# Substitutions in a nanobody against a nicotinamide-nucleotide amidohydrolase family protein

An aspartate stood out at this site, offering a negative charge on a loop just past a helical stretch of alanines and leucine. It belonged to the target, a nicotinamide-nucleotide amidohydrolase family protein from Pseudomonadota. All structures here were modeled, so every effect on binding is a prediction rather than a measurement.

Target sequence: MTFDTRDLARQLGAELLQRHWRVGTAESCTGGMVAAAVTDIAGSSGWFDEGLVTYANSSKERLLQVSATLLSQYGAVSQPVVEAMVAGVLARGADLALATSGVAGPDGGTADKPVGTVWFAWGSTRGIHSEVQYFSGDRQAVRDQATIHALQGALEHLSKSTV

Starting nanobody: EVQLQASGGGLVQPGGSLRLSCAASGIIFGRTFMSWYRQAPGKQREVVATINGRDRTYYQDSVEGRFTISRDMAKNTVYLQMNSLKPEDTAVYFCNAKDYTGGLKNYWGQGTQVTVSS

A model of the two together, with the target as the first chain:
């Protein structure tokens, strides 16, 4: 389901250009789909900084400075980890950052984090905000919904005075 | 151990200036959001300005253009230069540091009083 992602990416780009801001992404379960939606927009090099696919926990450590202790204590699909991922993207130079980490399935779910669980975070110098969503459907449906939600949350972050 | 020591408050007339200082220890400035908050009597504590590890800044609308947040890496100190002060800027001002690397760590300094009165 991609028709909403193109419109959301266009809106995000317009908002970022007005601010002279660039967005950076850190994606786990979405596998680069958010960055792909962003770069599908002509001229996105003016408002997109970088997209990191930190699929393995070691990549989150190396690229984003997420602590190994945090990953072992809470797991990758967790509030503290996704907030640390966003902080890492901001430390790399982005003005706006977003992160996704979740269980897309069909395997990997637990009672605490069933298949369809996705943590999100968004941040800028104004602060970092996070939330969890529980999506239905198969692996692709979860990843599609997470991509849409990540873009929507980025727009909401820009519209708020404080986080 | 993180320690934050705020200073520089005082009594000033409207239109005047003050500079607040926050001496920080145990902080890696490149990974830390440093902020000034303020709390007026009977009001909630609110963020005034933030500077991140890349020297990007954020200001509350009511202070933008009048206040400047900055840092001195050699002295491990964050400053808030407050110009064109107004009675509504009267509050206790607090230095804050946030680090998310190992899960959110949120550190507060002691407050320093700023009073703007004619």
């Amino acid at each position: 389901m991609t028709f909403d992602t193109r419109d959301l990416a266009r809106q995000l780009g317009a908002e970022l250009l007005q601010r002279h801001w660039r967005v950076g992404t850190a994606e786990s379960c979405t596998g680069g789909m958010v960055a792909a939606a962003v770069t599908d927009i002509a001229g996105s090099s003016g408002w997109f900084d970088e997209g990191l696919v930190t699929y393995a926990n070691s990549s989150k450590e190396r690229l984003l400075q997420v602590s190994a202790t945090l990953l072992s204590q809470y797991g990758a699909v967790s509030q503290p980890v996704v907030e640390a991922m966003v902080a890492g993207v901001l430390a790399r130079g982005a003005d706006l950052a977003l992160a996704t980490s979740g269980v897309a399935g069909p395997d990997g779910g637990t009672a605490d984090k069933p298949v369809g669980t996705v943590w999100f975070a968004w941040g800028s110098t104004r602060g970092i905000h996070s939330e969890v969503q529980y999506f239905s459907g198969d692996r692709q449906a979860v990843r599609d919904q997470a991509t849409i939600h990540a873009l929507q949350g980025a727009l909401e972050h820009l519209s708020k005075s404080t986080v | 151990e993180v320690q934050l020591q705020a200073s520089g408050g005082g009594l000033v007339q409207p239109g005047g200036s003050l500079r607040l200082s926050c001496a920080a220890s145990g902080i890696i400035f490149g990974r830390t959001f440093m902020s000034w908050y303020r709390q007026a009597p009977g009001k909630q504590r609110e963020v005034v300005a933030t500077i991140n590890g890349r020297d990007r800044t954020y200001y509350q609308d009511s202070v933008e253009g009048r206040f400047t947040i900055s840092r001195d890496m050699a002295k491990n100190t964050v400053y808030l230069q407050m110009n064109s002060l107004k009675p509504e800027d009267t509050a206790v001002y607090f230095c804050n540091a946030k680090d998310y690397t190992g899960g959110l760590k949120n550190y507060w300094g002691q407050g320093t009083q700023v009073t703007v009165s004619s």

Numbering runs sequentially along each chain, without an antibody scheme. At the start, the nanobody's Arg56 in CDR2 formed a salt bridge with that aspartate, Asp95, while its Thr50, Asn52 and Tyr58 gathered around target Thr125. Phe33 in CDR1 lay against target Leu90 and Ile128, and Tyr100 in CDR3 covered target Glu83, Ala87 and Ile128.

## Gly53→Tyr

Predicted binding was far weaker with Gly53→Tyr. The CDR2 glycine had made no lasting contact, and the mutant could not be placed reliably on the target. A large ring may have crowded the loop or restricted its backbone.

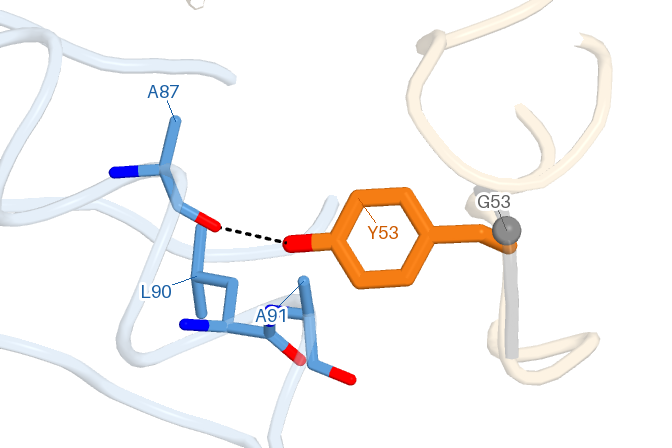
Gly53→Tyr near target Ala87, Leu90 and Ala91, with the old side chain gray, the new one orange and target residues blue. Throughout, dashed lines are the polar contacts of just the one model drawn; the discussion ignores those that don't recur across predictions.

## Arg56→Lys

Arg56→Lys was expected to hurt badly. Arginine had paired with target Asp95, whereas the lysine mutant had no convincing binding mode. Lysine keeps the charge, so arginine's longer reach and broader hydrogen-bonding group may have mattered.

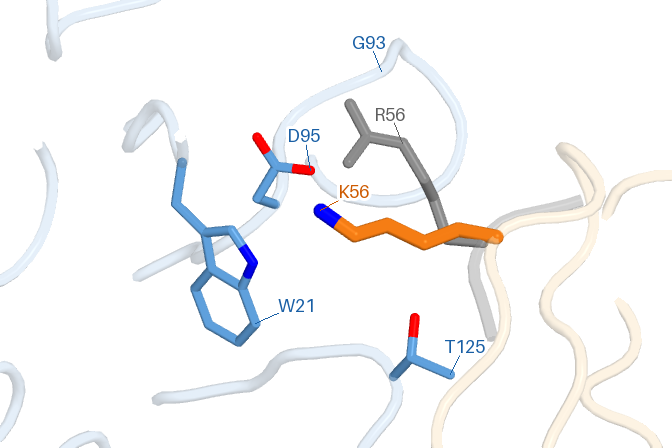
Arg56→Lys overlaid on the earlier design's pose, with target Trp21, Gly93, Asp95 and Thr125.

## Phe33→Met

With Phe33→Met, predicted binding became much weaker. The CDR1 ring had rested on target Leu90 and Ile128, and its replacement left the complex uncertain. Methionine is also hydrophobic, but its flexible chain probably made a poor stand-in for a flat, rigid ring.

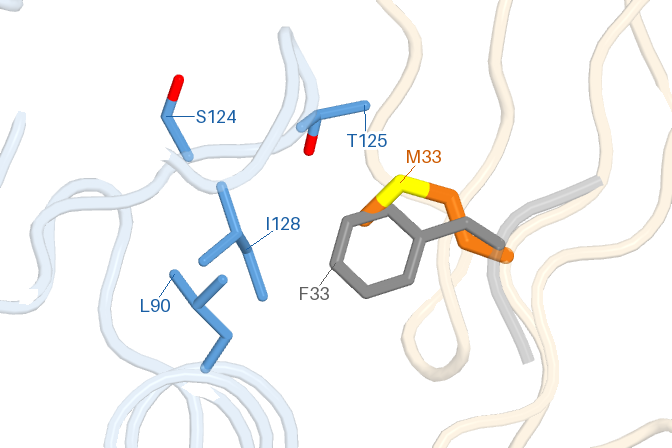
Phe33→Met overlaid on the earlier design's pose, with target Leu90, Ser124, Thr125 and Ile128.

## Gly102→Tyr

Gly102→Tyr was expected to help, and this mutant became the running best. The CDR3 glycine had only grazed target Ser67 and Leu70, while tyrosine packed against Ser67. The backbone of the nanobody's Thr101 made a new hydrogen bond to that serine, and its Arg31 bonded to the backbone of target Leu64. The benefit may have come from settling the loop as well as from the ring itself.

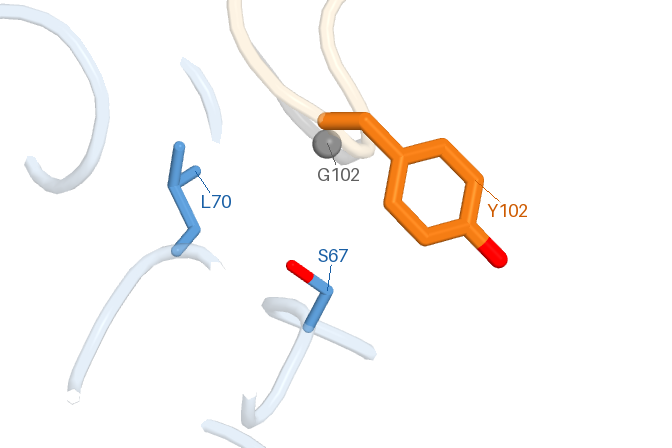
Gly102→Tyr beside target Ser67 and Leu70.

## Arg54→Lys + Tyr100→Trp

Predicted binding was stronger with Arg54→Lys + Tyr100→Trp, and both were carried forward. In CDR2, arginine had touched target Ala91 and Gly93, whereas lysine lay along Ala91 and Arg92. In CDR3, tryptophan kept tyrosine's partners, target Glu83, Ala87 and Ile128, and the nanobody's Phe33 gained contact with target Ser124. The broader indole plausibly covered the alanine and isoleucine more fully, although neither substitution was tested alone.

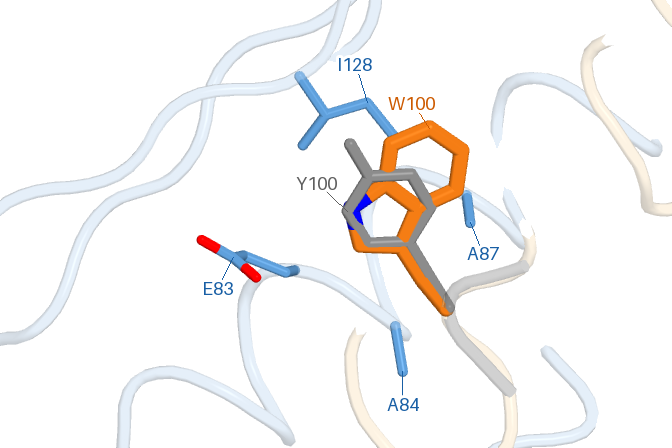
Tyr100→Trp against target Glu83, Ala84, Ala87 and Ile128.

## Gly53→Tyr + Arg56→Lys + Tyr58→Glu

The combination Gly53→Tyr + Arg56→Lys + Tyr58→Glu gave far weaker predicted binding than the running best. Tyr53 reached target Leu90 and Ala91, while the nanobody's Lys54 lost Ala91. Lys56 preserved the salt bridge to target Asp95. Where Tyr58 had packed on target Thr125 and Arg126, glutamate hydrogen-bonded to the threonine and formed a salt bridge with the arginine.

These attractive contacts did not explain the result, though the first two substitutions had each been unfavorable alone in the starting design.

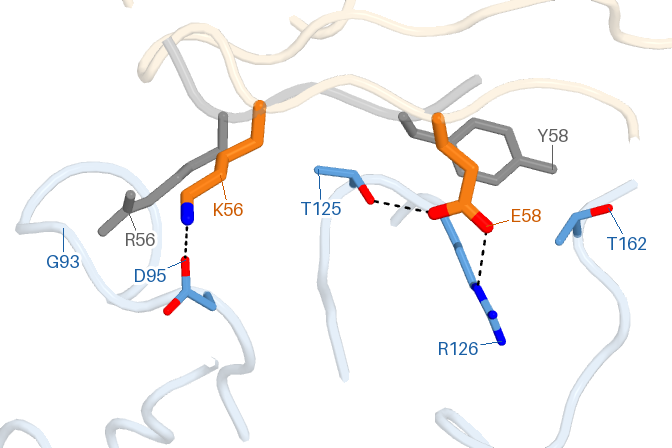
Tyr58→Glu and Arg56→Lys with target Gly93, Asp95, Thr125, Arg126 and Thr162.

## Phe33→Leu + Lys54→Arg + Trp100→Tyr

Phe33→Leu + Lys54→Arg + Trp100→Tyr was expected to hurt severely. No dependable complex emerged to replace the one in which Phe33 touched target Leu90, Ser124 and Thr125, Lys54 met Ala91 and Arg92, and Trp100 covered Glu83, Ala87 and Ile128. The reversions at 54 and 100 undid an earlier gain. Losing the ring at 33 probably added to the damage, as the methionine mutant suggested.

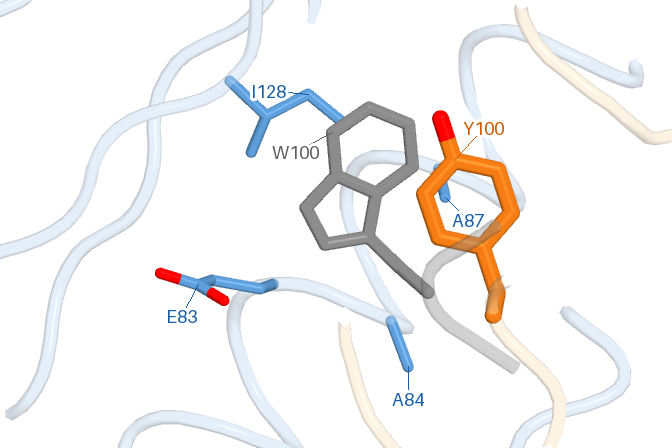
Trp100→Tyr overlaid on the earlier design's pose, with target Glu83, Ala84, Ala87 and Ile128.

## Thr50→Arg + Arg56→His + Gly103→Pro

Much weaker binding was predicted for Thr50→Arg + Arg56→His + Gly103→Pro. Thr50 had brushed target Thr125, Arg56 had paired with Asp95, and Gly103 in CDR3 had skimmed Leu70 and Pro80. The mutant's position on the target was unresolved. Histidine, short and mostly neutral, would be a poor partner for the aspartate, but a bulky arginine at 50 or a stiff proline at 103 could also have been responsible.

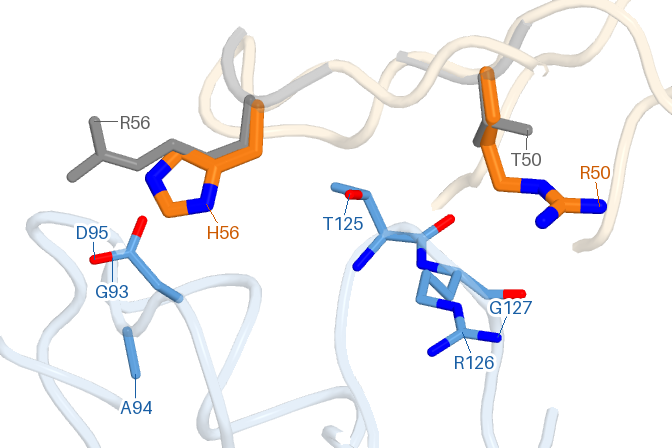
Arg56→His and Thr50→Arg overlaid on the earlier design's pose, with target Gly93, Ala94, Asp95, Thr125, Arg126 and Gly127.

## Tyr58→Glu + Lys105→Gln

Tyr58→Glu + Lys105→Gln also left predicted binding far weaker, and the model found no trustworthy placement. Tyr58 had lain against target Thr125 and Arg126, while Lys105 in CDR3 had no consistent partner. Suspicion therefore fell on the glutamate, which may have been costly to strip of water even beside an arginine. An indirect effect of Gln105 could not be excluded.

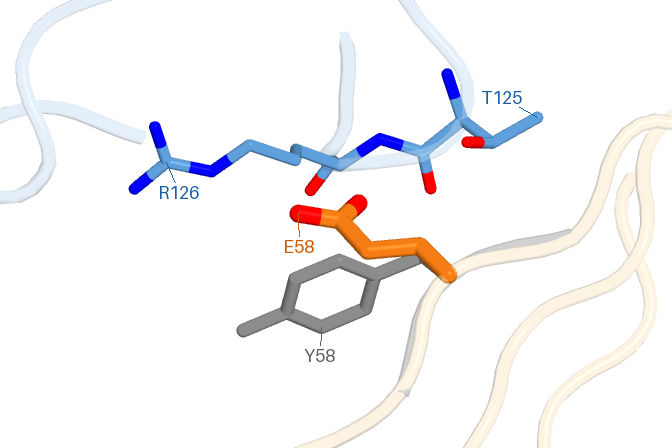
Tyr58→Glu overlaid on the earlier design's pose, with target Thr125 and Arg126.

## Gly53→Tyr on the Lys54, Trp100 and Tyr102 background

Made alone in the running best, Gly53→Tyr was again expected to hurt greatly. Unlike glycine, the ring packed on target Leu90 and Ala91, but the neighboring nanobody residue Lys54 lost its contact with Ala91. Tyrosine seemed able to reach the helix only at some cost to the surrounding loop.

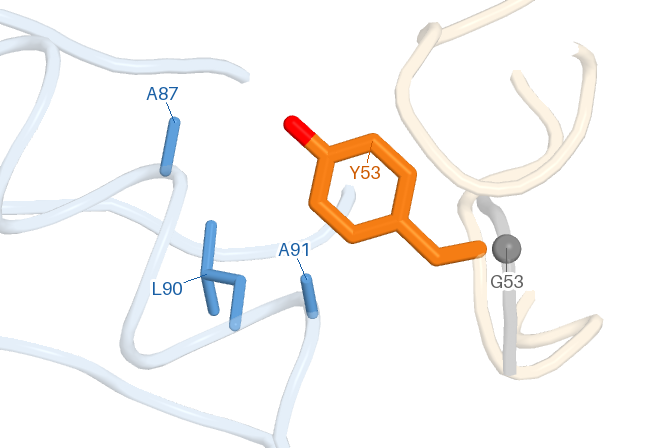
Gly53→Tyr beside target Ala87, Leu90 and Ala91.

## Asn52→Gly + Gly53→Tyr + Tyr58→Ala

Asn52→Gly + Gly53→Tyr + Tyr58→Ala made predicted binding stronger, and all three entered the running best. Asn52 had packed on target Thr125, which glycine hardly reached. Tyr53 now spread across target Ala87 as well as Leu90 and Ala91, and Ala58 kept tyrosine's contacts with Thr125 and Arg126. The nanobody's Arg56 gained packing on target Gly93. Meanwhile its Arg31 lost the bond to target Leu64, Phe33 left Leu90, and Lys54 left Ala91.

Since Tyr53 alone had been unfavorable in this same background, its companions made the difference. Glycine at 52 may have restored loop flexibility, or the smaller side chains may have let CDR2 sit closer. Their separate contributions remained unknown.

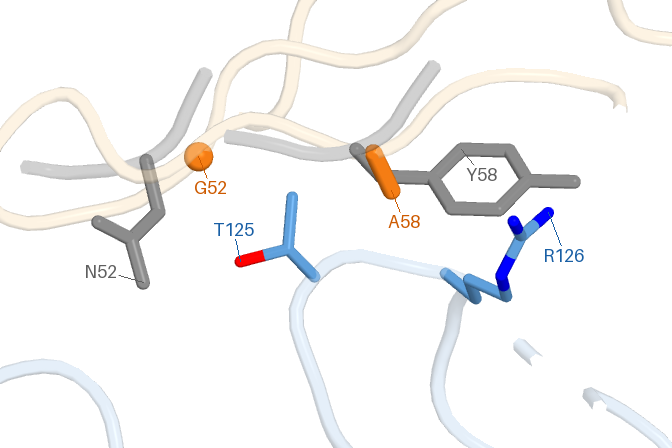
Tyr58→Ala and Asn52→Gly near target Thr125 and Arg126.

## Tyr59→Lys + Tyr102→Glu

Predicted binding was essentially unchanged by Tyr59→Lys + Tyr102→Glu, so the running best stayed. The backbone of Tyr59 in CDR2 had hydrogen-bonded to target Arg126, whereas lysine made no stable contact. Glu102 exchanged packing on target Ser67 for a hydrogen bond to it, and the nanobody's Arg56 stopped packing on target Gly93. Either both substitutions were tolerated or their effects canceled.

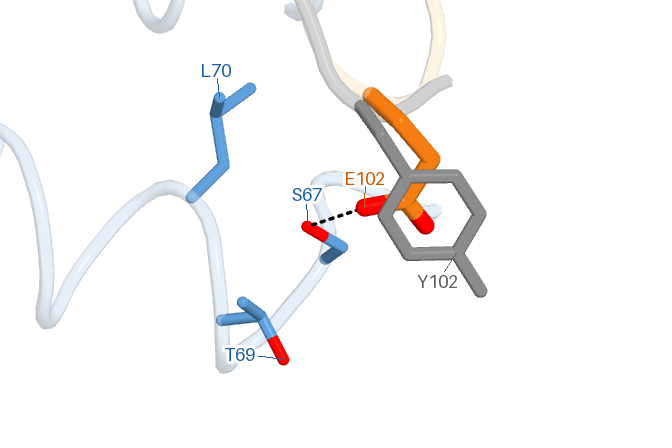
Tyr102→Glu near target Ser67, Thr69 and Leu70.

## Tyr53→Trp + Thr57→Ile + Ala58→Leu

Enlarging CDR2 with Tyr53→Trp + Thr57→Ile + Ala58→Leu was expected to hurt considerably. Trp53 held target Leu90 and Ala91 but lost Ala87. Ile57, like threonine, only brushed target Thr125, and Leu58 met the same Thr125 and Arg126 as alanine. The nanobody's Arg56 lost its packing on target Gly93. The extra bulk found no new partners and may have pushed the loop out of its close fit.

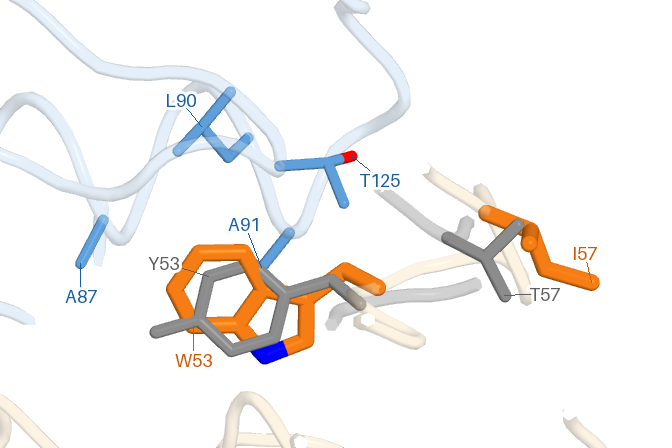
Tyr53→Trp and Thr57→Ile with target Ala87, Leu90, Ala91 and Thr125.

## Tyr59→Leu

Tyr59→Leu made little difference to predicted binding and was not kept. The backbone hydrogen bond to target Arg126 disappeared, and leucine made only glancing contact with target Val163. Together with the lysine mutant, this suggested that neither the ring nor that bond was essential.

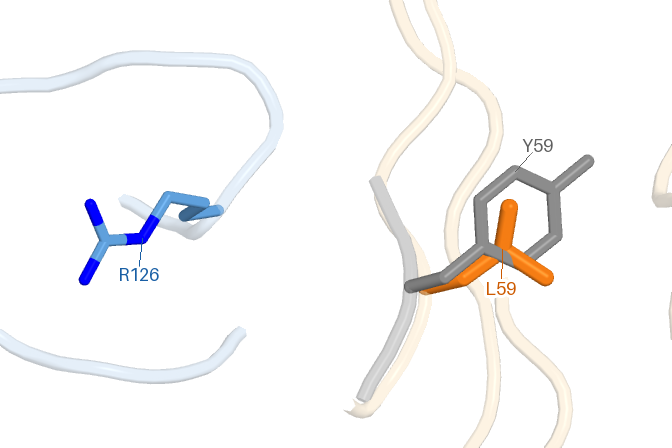
Tyr59→Leu beside target Arg126.

## Arg31→Pro + Tyr59→Gly

For Arg31→Pro + Tyr59→Gly, predicted binding was far weaker. Neither arginine nor proline at 31, in CDR1, held a steady target contact. Gly59 lost the bond to target Arg126 and merely grazed Thr162, while the nanobody's Phe33 gained target Gly127. That bond had been lost before without penalty, so the contacts explained little. Proline restricts a backbone and glycine loosens it, and either could have disturbed the nanobody's shape.

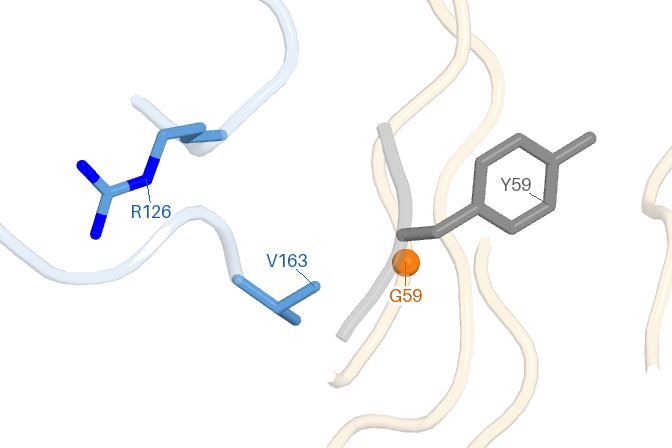
Tyr59→Gly near target Arg126 and Val163.

## Arg31→Ile

Arg31→Ile was expected to hurt sharply. Although the arginine had no persistent partner in the running best, the isoleucine mutant could not be positioned with confidence. The contacts offered no explanation. Arginine may have contributed through its charge or by supporting the shape of CDR1.

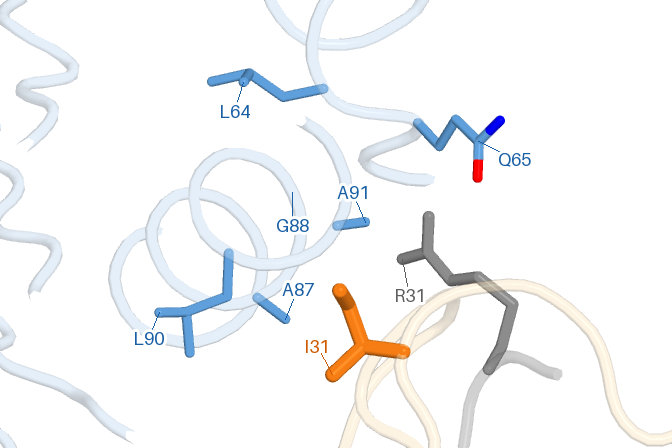
Arg31→Ile overlaid on the earlier design's pose, with target Leu64, Gln65, Ala87, Gly88, Leu90 and Ala91.

## The best design and what this target wants

The overall best carried Asn52→Gly + Gly53→Tyr + Arg54→Lys + Tyr58→Ala + Tyr100→Trp + Gly102→Tyr. Its interface was modeled with confidence, and its predicted binding was far stronger than the starting nanobody's.

Final nanobody: EVQLQASGGGLVQPGGSLRLSCAASGIIFGRTFMSWYRQAPGKQREVVATIGYKDRTAYQDSVEGRFTISRDMAKNTVYLQMNSLKPEDTAVYFCNAKDWTYGLKNYWGQGTQVTVSS

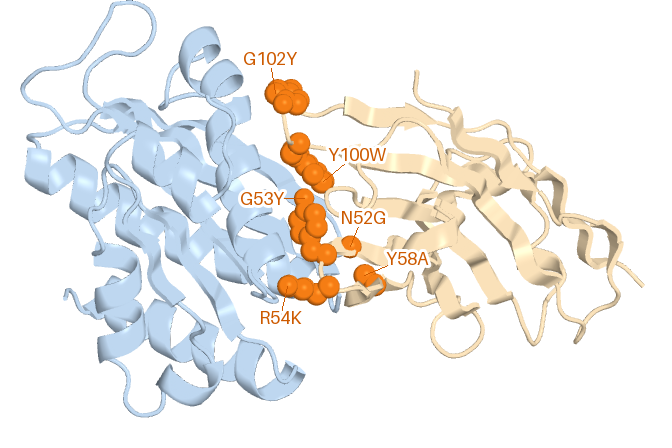
The whole final complex, with the target pale blue, the nanobody pale orange and side chains that differ from the start as orange spheres.

The predictions favored aromatic rings over the target's helix and adjoining strand: Tyr53 on Ala87, Leu90 and Ala91, Trp100 on Glu83, Ala87 and Ile128, and Phe33 on Ser124 and Thr125. Tyr53 was favored only in company with Gly52 and Ala58, and Trp100 arrived together with Lys54, which finally rested on target Gly93.

At the target's loops, the predictions favored Arg56, which paired with Asp95 and hydrogen-bonded to the Gly93 backbone, and compact Thr50 and Ala58 against Thr125. Target Ser67 was held by the Thr101 backbone and by Tyr102, where glutamate also appeared tolerable. Position 59 accepted leucine and apparently lysine.

The predictions argued against replacing Phe33, Arg56 or even the seemingly idle Arg31. They also disfavored combinations that put glutamate at 58 or added bulk to CDR2 without making room for it.